Interviewer: An arginine on one of the target's helices sits between the antibody's heavy and light chains. The target is a DUF1036 domain-containing protein from Mesorhizobium sp., and the binder is an Fv.

Target sequence: MKSLLAATVVIAAPAWADDTSAAVTKPIFGCTDLAIFRDGVRLLEENDVEALKKLIRGNKCHSFQIGEKTFLRYISEDALYACVRPVGEPDCFWTFPDLTVK

Starting design: VH: QVKLQQSGAEFVKAGASVKLSCKTSGYSFTKQIVHWVKQSPGQGLEWIGEILVEHDDTNYNQKFKGKATLTVDKSSSTAYMHLNSLTSEDSAVYYCTSPKNLVWSWGQGTTVTVSS VL: DIELTQSPLSLPVSLGDQASISCTSSQSYVLSNGNSQLHWYLQKPGQSPKLLIYTVSNRLSGVPDRFSGSGSGTDFTLKISRVEAADLGIYFCSQYPSLRLTFGGGTKLEIK

Predicted structure:
Amino acid sequence: MKSLLAATVVIAAPAWADDTSAAVTKPIFGCTDLAIFRDGVRLLEENDVEALKKLIRGNKCHSFQIGEKTFLRYISEDALYACVRPVGEPDCFWTFPDLTVK
Amino acid sequence: QVKLQQSGAEFVKAGASVKLSCKTSGYSFTKQIVHWVKQSPGQGLEWIGEILVEHDDTNYNQKFKGKATLTVDKSSSTAYMHLNSLTSEDSAVYYCTSPKNLVWSWGQGTTVTVSS
Amino acid sequence: DIELTQSPLSLPVSLGDQASISCTSSQSYVLSNGNSQLHWYLQKPGQSPKLLIYTVSNRLSGVPDRFSGSGSGTDFTLKISRVEAADLGIYFCSQYPSLRLTFGGGTKLEIK
């Protein structure tokens, strides 16, 4: 009974929040520190999976799931990176800007 | 756009070191990423590495690890590349380049000539 | 590693001809917006590379509209609809996939 009343219907996002949100279309990670995200990308390019797992565990990072709703917070000056906040997280996570492109 | 001004030509002996500079202006230097590129007389462009200024985060082409060291001086908005143990193969034009809004601006290049 | 292959290596033309230069990436990137970061440069003797086209098809301010870029995935093309003497030189394509700035080998546009 109480879980139905606490259902997100009462706190459904406003229309303007839906206009600014996007769904994840690619399985990728992000980190609150841009340099750490860049380290992770380098480890991916090296196929060093064990080092990548340790990096993600040792830092504040988020593994994005396909279909996850997110909000764009910042774009880097070079436009090569975006800081993206998944619903339910107070922080944004630096990742590539094409995370949500369809 | 980022504007980039590079240091003048270098004429050095084999075995020496050189430190090249790239002064940037326009947008906030600490928000920039500065890349360095080598162009050999055969006209190929080779990426050396990059430095994310705010974090001093460097990333090198494996070929240039141990040869090149990238640094910045935030107070002067200047990026540096140190090349050590120079050989004739290091004779080239060296460029700095940096993007803003996906538009890449290039310095004018610094020619390094290494004599035997 | 990702490679960019340009074709042709040399393109002799007469003034007023159309020119077409190809750039092919060895693979398409999933983790970066590499396709939208495909750039074209012209380098004249003694000069630095000059950006012409950024993000596949966008002309830099001051670049004549006879220059056009197109492509997607792994295949990209620069076209010059009517070659002028000022267009002669070496053309490079470039991408920045996965934190590695990458260049094509160059195409020399020259008079027949």

What surrounds that arginine?

Designer: It is target R38, numbering sequentially along each chain. Heavy E50 and D57 form salt bridges with it, while heavy L52 and light L99 lie against it. Nearby, heavy CDR3 follows the target's E77 to L80 loop. All these structures and effects come from a prediction model, and real binding may differ.

Interviewer: With the starting design as the reference, what do heavy L52Q and heavy L102M do?

Designer: They are expected to reduce affinity sharply. Heavy L52 rests on target L34 and R38, and heavy L102 on target A79 and L80. The variant has no reliable placement, so its contacts are unknown. Added polarity or flexibility could weaken these nonpolar patches.

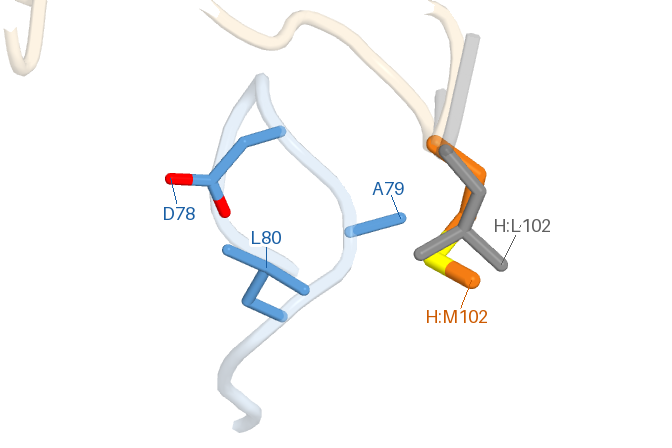
Heavy L102M beside target D78, A79 and L80, with the old side chain gray, the new one orange and target residues blue. Here and below, any dashes link polar atoms that lie close in one sampled model; only those that persist from model to model count as bonds in the text.

Interviewer: What about light L99S?

Designer: A large drop in affinity is expected. The leucine touches target R38, V41 and Y81, and with serine the binding position becomes uncertain. A small polar side chain probably cannot cover that surface.

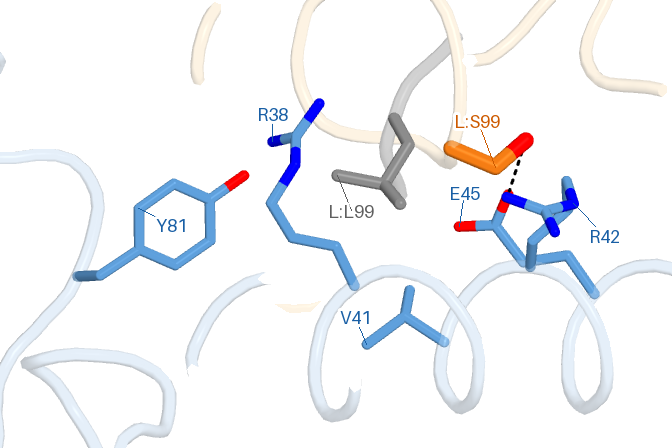
Light L99S with target R38, V41 and Y81.

Interviewer: And heavy L52V with heavy N101Y?

Designer: That pair is expected to reduce affinity greatly. Valine may not reach target L34 and R38 as leucine does. Heavy N101 hydrogen bonds to target E77 backbone to backbone, an arrangement tyrosine might disturb. Without a dependable structure, neither can be singled out.

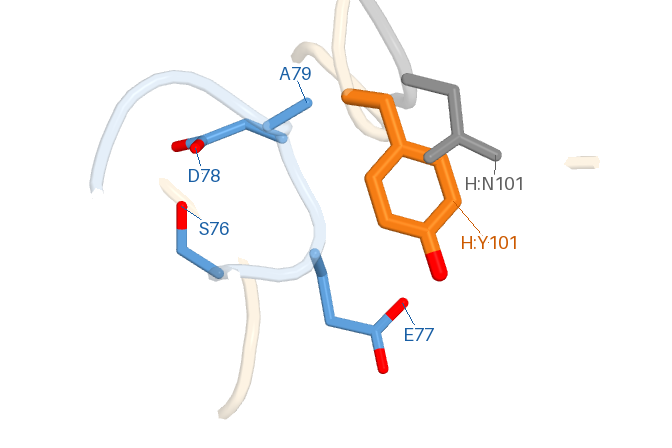
Heavy N101Y near target S76 through A79.

Interviewer: How does heavy L52Q fare alongside heavy N59E?

Designer: Predicted affinity falls steeply. Heavy N59 lies against target R42, so glutamate looks like a natural charge partner, but the complex is too uncertain to show such a pairing. Losing the leucine may outweigh any gain.

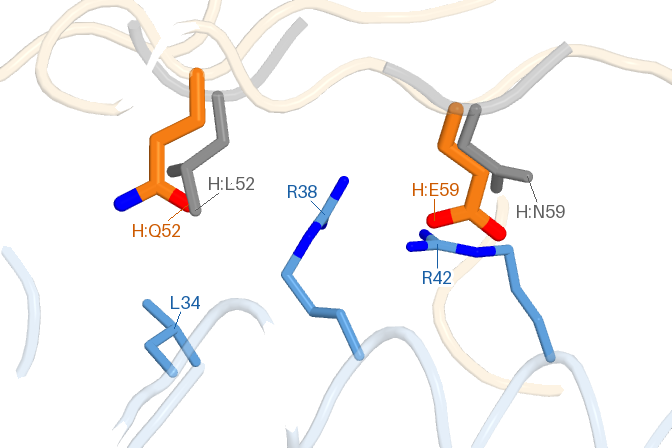
Heavy L52Q and N59E with target L34, R38 and R42.

Interviewer: What happens with heavy D57E and light S98I?

Designer: Expect much lower affinity. Heavy D57 bridges target R38 and R42 but also sits near the negative target D39, and glutamate carries that charge on a longer arm. Isoleucine lacks the hydroxyl light S98 offers target E45. Either could matter, and the variant's contacts remain unresolved.

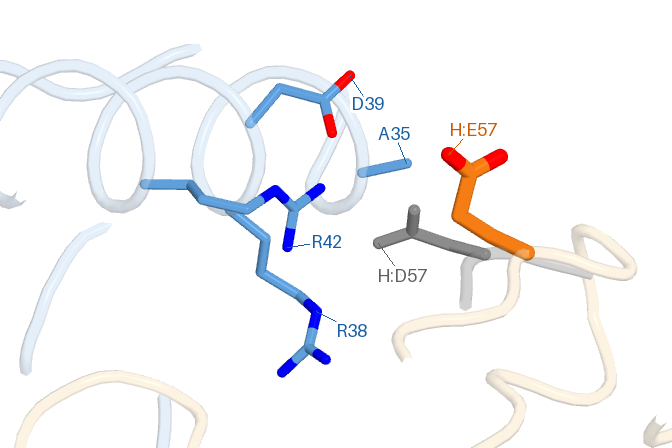
Heavy D57E among target A35, R38, D39 and R42.

Interviewer: And heavy L102A alone?

Designer: It is expected to reduce affinity severely. No convincing arrangement emerges. Alanine could still make the leucine's backbone hydrogen bond to target D78, which suggests that side-chain contact with target A79 and L80 is important.

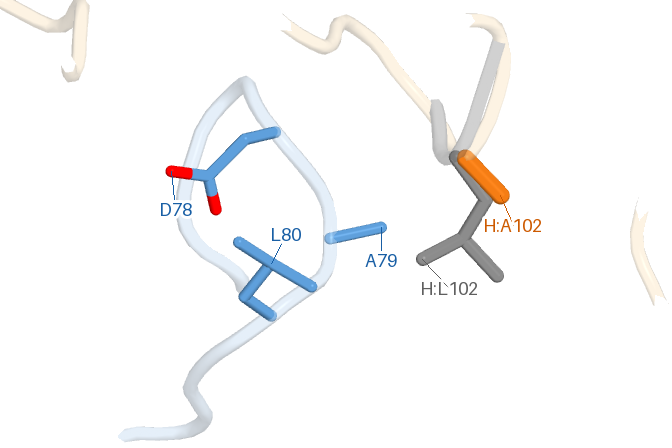
Heavy L102A beside target D78, A79 and L80.

Interviewer: What does light L99F do?

Designer: Affinity is expected to fall, though less than with serine. Again the placement is uncertain. Phenylalanine stays hydrophobic, but its rigid ring may suit the space by target R38, V41 and Y81 less well than leucine.

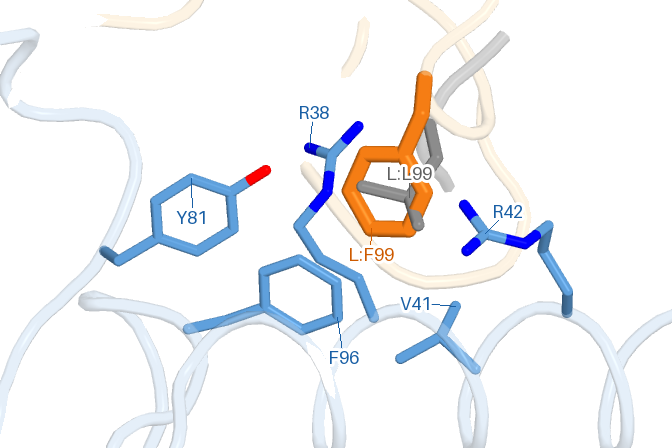
Light L99F near target R38, V41, Y81 and F96.

Interviewer: How about heavy K31W with heavy N59F?

Designer: Together they are expected to reduce affinity substantially. The original residues touch target E77 and R42, respectively. Large aromatics may sit badly against these charged neighbors, but there are no trustworthy new contacts to confirm that.

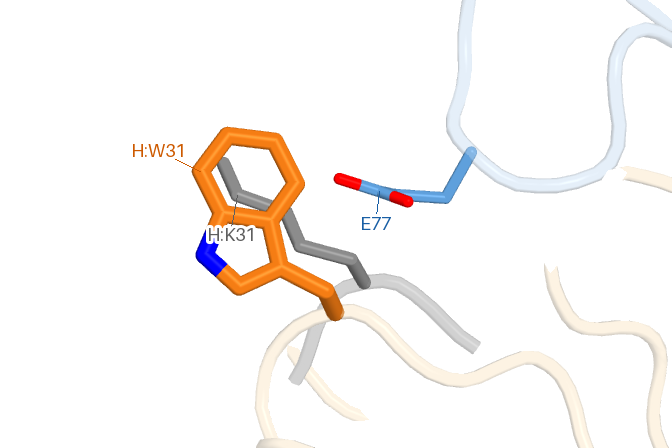
Heavy K31W beside target E77.

Interviewer: And heavy D57F?

Designer: The prediction is a major loss of affinity. Phenylalanine cannot keep the salt bridges to target R38 and R42, and it adds bulk beside target A35. With the complex poorly defined, this step cannot separate charge from size.

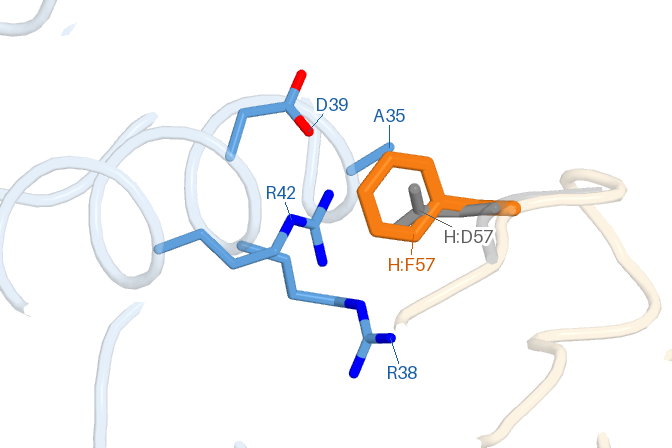
Heavy D57F among target A35, R38, D39 and R42.

Interviewer: What comes of heavy I33T with light G34M?

Designer: They are expected to enhance affinity, and the variant becomes the reference. Heavy 33 only grazes target R38 and D78 before and after, and light 34 has no consistent contact either way. The binder shifts, however: heavy S28 and Q32 now hydrogen bond to target E77, replacing contacts from heavy Y27 and K31. The benefit seems indirect and cannot be assigned to one substitution.

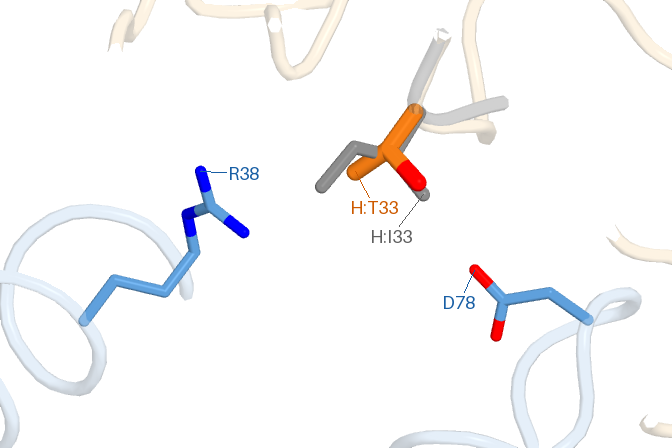
Heavy I33T with target R38 and D78.

Interviewer: From there, what about heavy P99E and light N33Y?

Designer: Expected affinity drops a long way, and the binder has no clear position. Heavy P99 rests on target D78, which could repel a glutamate. Tyrosine might also upset the backbone hydrogen bond from light N33 to target D98.

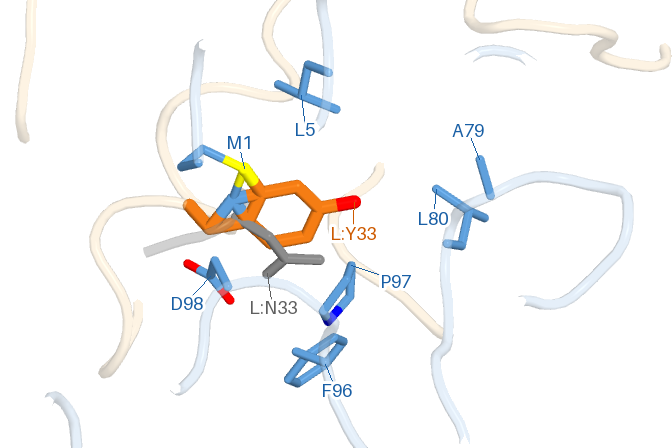
Light N33Y near target F96, P97 and D98.

Interviewer: And heavy L52E with light N33K?

Designer: These are expected to reduce affinity. Glutamate loses the contact with target L34 and only skims R38, while lysine gives up target D98 and just brushes K26. The new hydrogen bonds to target E77 also disappear. Both substitutions offer an opposite charge to a former neighbor, yet neither forms a salt bridge.

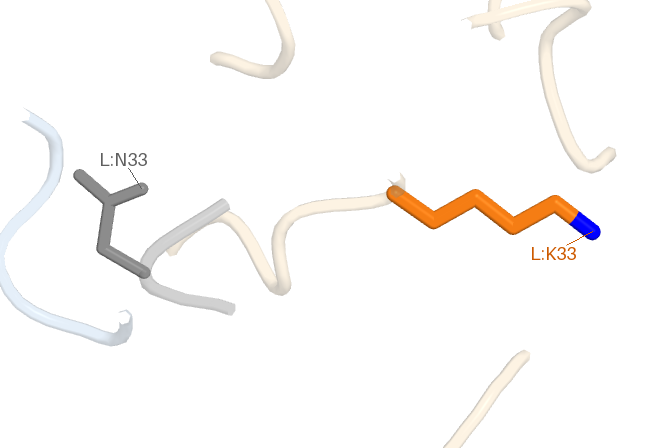
Light N33K in close-up.

Interviewer: What is the effect of heavy D57S?

Designer: This substitution is expected to enhance affinity, so it joins the reference. Serine surrenders the salt bridges to target R38 and R42 and makes only glancing contact with A35 and D39. But the like-charge pairing with target D39 goes too. Heavy H55 gains a hydrogen bond to target D33, heavy L102 meets L80, and heavy L52 trades R38 for A35. Since phenylalanine also removes the charge, small size and polarity probably help here.

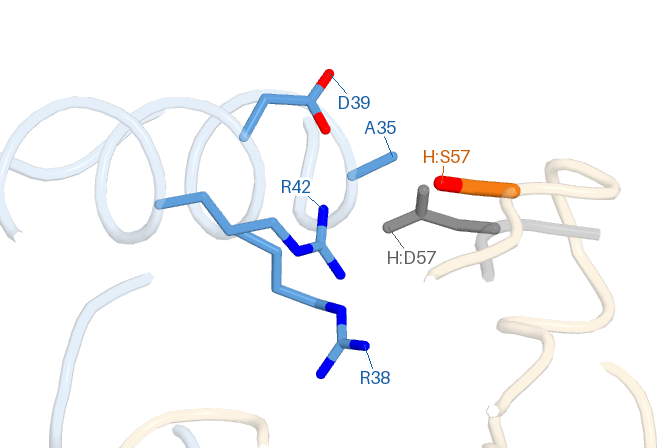
Heavy D57S among target A35, R38, D39 and R42.

Interviewer: How do heavy L102F and light S32T compare with that reference?

Designer: They are expected to reduce affinity considerably. Phenylalanine keeps the leucine's contacts with target D78, A79 and L80 and adds L4, so the contacts reveal no obvious fault there. Threonine loses the serine's contact with target F96 and scarcely reaches K26 and D98. That may contribute, though the size of the drop is unexplained.

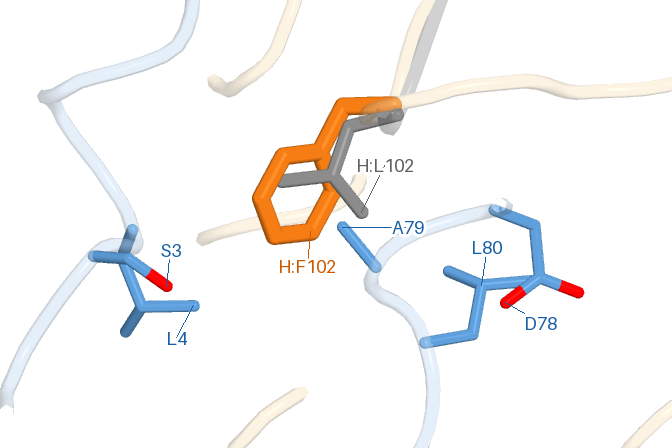
Heavy L102F with target L4, D78, A79 and L80.

Interviewer: And light L31V?

Designer: Predicted affinity is essentially unchanged, and the reference keeps leucine. Valine preserves the contacts with target L44 and F96 and also touches I28. This hydrophobic patch appears to accept either branched side chain.

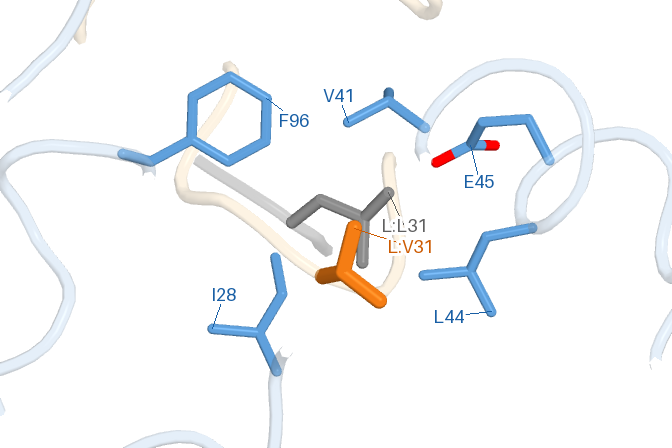
Light L31V with target I28, L44 and F96.

Interviewer: What about heavy E50Q with heavy S57I?

Designer: A steep decline in affinity is expected, with no credible structure to inspect. Glutamine cannot keep the remaining salt bridge to target R38, and isoleucine puts hydrophobic bulk where serine hardly meets target A35 and D39. Both are plausible causes.

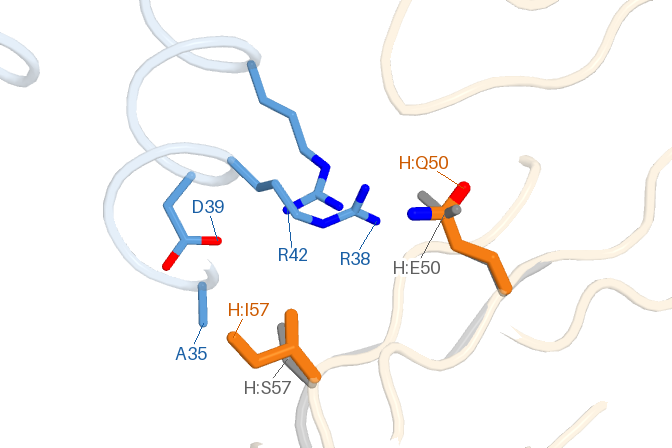
Heavy S57I and E50Q with target A35, R38, D39 and R42.

Interviewer: And heavy H55Y with heavy P99A?

Designer: The pair is expected to enhance affinity and is carried forward. Tyrosine gives up the histidine's hydrogen bond to target D33 but lies across D33, L34 and A35. Alanine touches target D78 as proline does. Elsewhere, heavy L52 regains target R38 and light Y29 hydrogen bonds to E45, while heavy S28 loses its backbone bond to E77. The broader ring contact may help, but neither substitution appears alone.

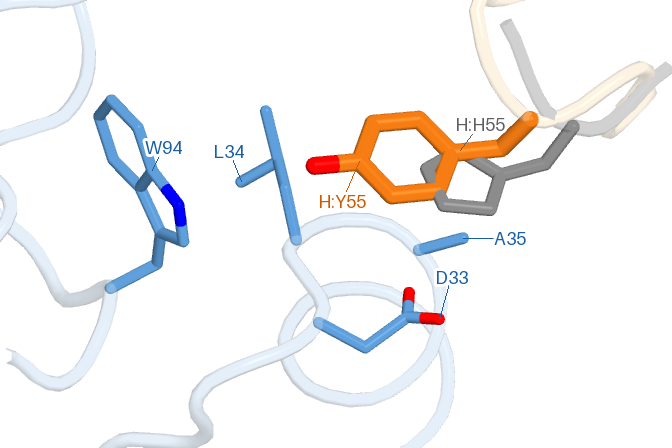
Heavy H55Y with target D33, L34, A35 and W94.

Interviewer: Which design comes out best overall?

Designer: That one, combining heavy I33T, H55Y, D57S and P99A with light G34M. Its interface is confidently modelled, and its expected affinity is far above the starting design's.

Final design: VH: QVKLQQSGAEFVKAGASVKLSCKTSGYSFTKQTVHWVKQSPGQGLEWIGEILVEYDSTNYNQKFKGKATLTVDKSSSTAYMHLNSLTSEDSAVYYCTSAKNLVWSWGQGTTVTVSS VL: DIELTQSPLSLPVSLGDQASISCTSSQSYVLSNMNSQLHWYLQKPGQSPKLLIYTVSNRLSGVPDRFSGSGSGTDFTLKISRVEAADLGIYFCSQYPSLRLTFGGGTKLEIK

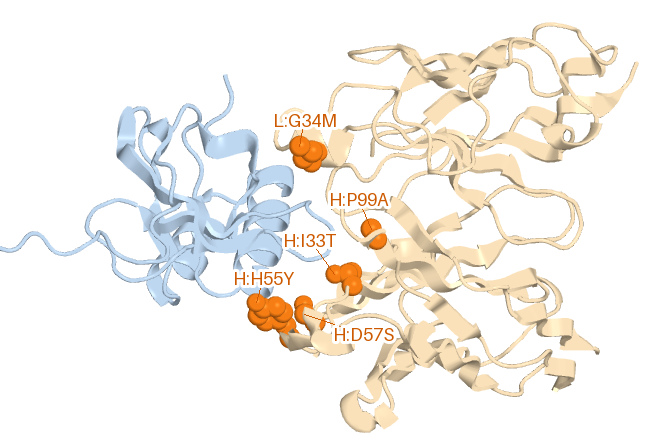
The final complex, with the target pale blue, the binder pale orange and side chains that differ from the start as orange spheres.

Interviewer: So what does this target want from a binder?

Designer: The predictions favor surrounding target R38 with an acid at heavy 50, leucines at heavy 52 and light 99, and a hydrogen bond from light Y96. Along the target's E77 to L80 loop, they favor backbone bonds from heavy N101 and L102, with that leucine covering target A79 and L80. The evidence is most direct for light L99 and heavy L102, since heavy 50, 52 and 101 change only in pairs.

Around this core, they favor a small, neutral, polar residue at heavy 57, tyrosine at heavy 55 together with alanine at heavy 99, and leucine or valine at light 31. Light Y29 and S98 supply hydrogen bonds to target E45, and light S32 and N33 to target D98. They argue against shrinking the central leucines, putting an aromatic at light 99 or heavy 57, and adding a charge simply because an opposite one lies nearby.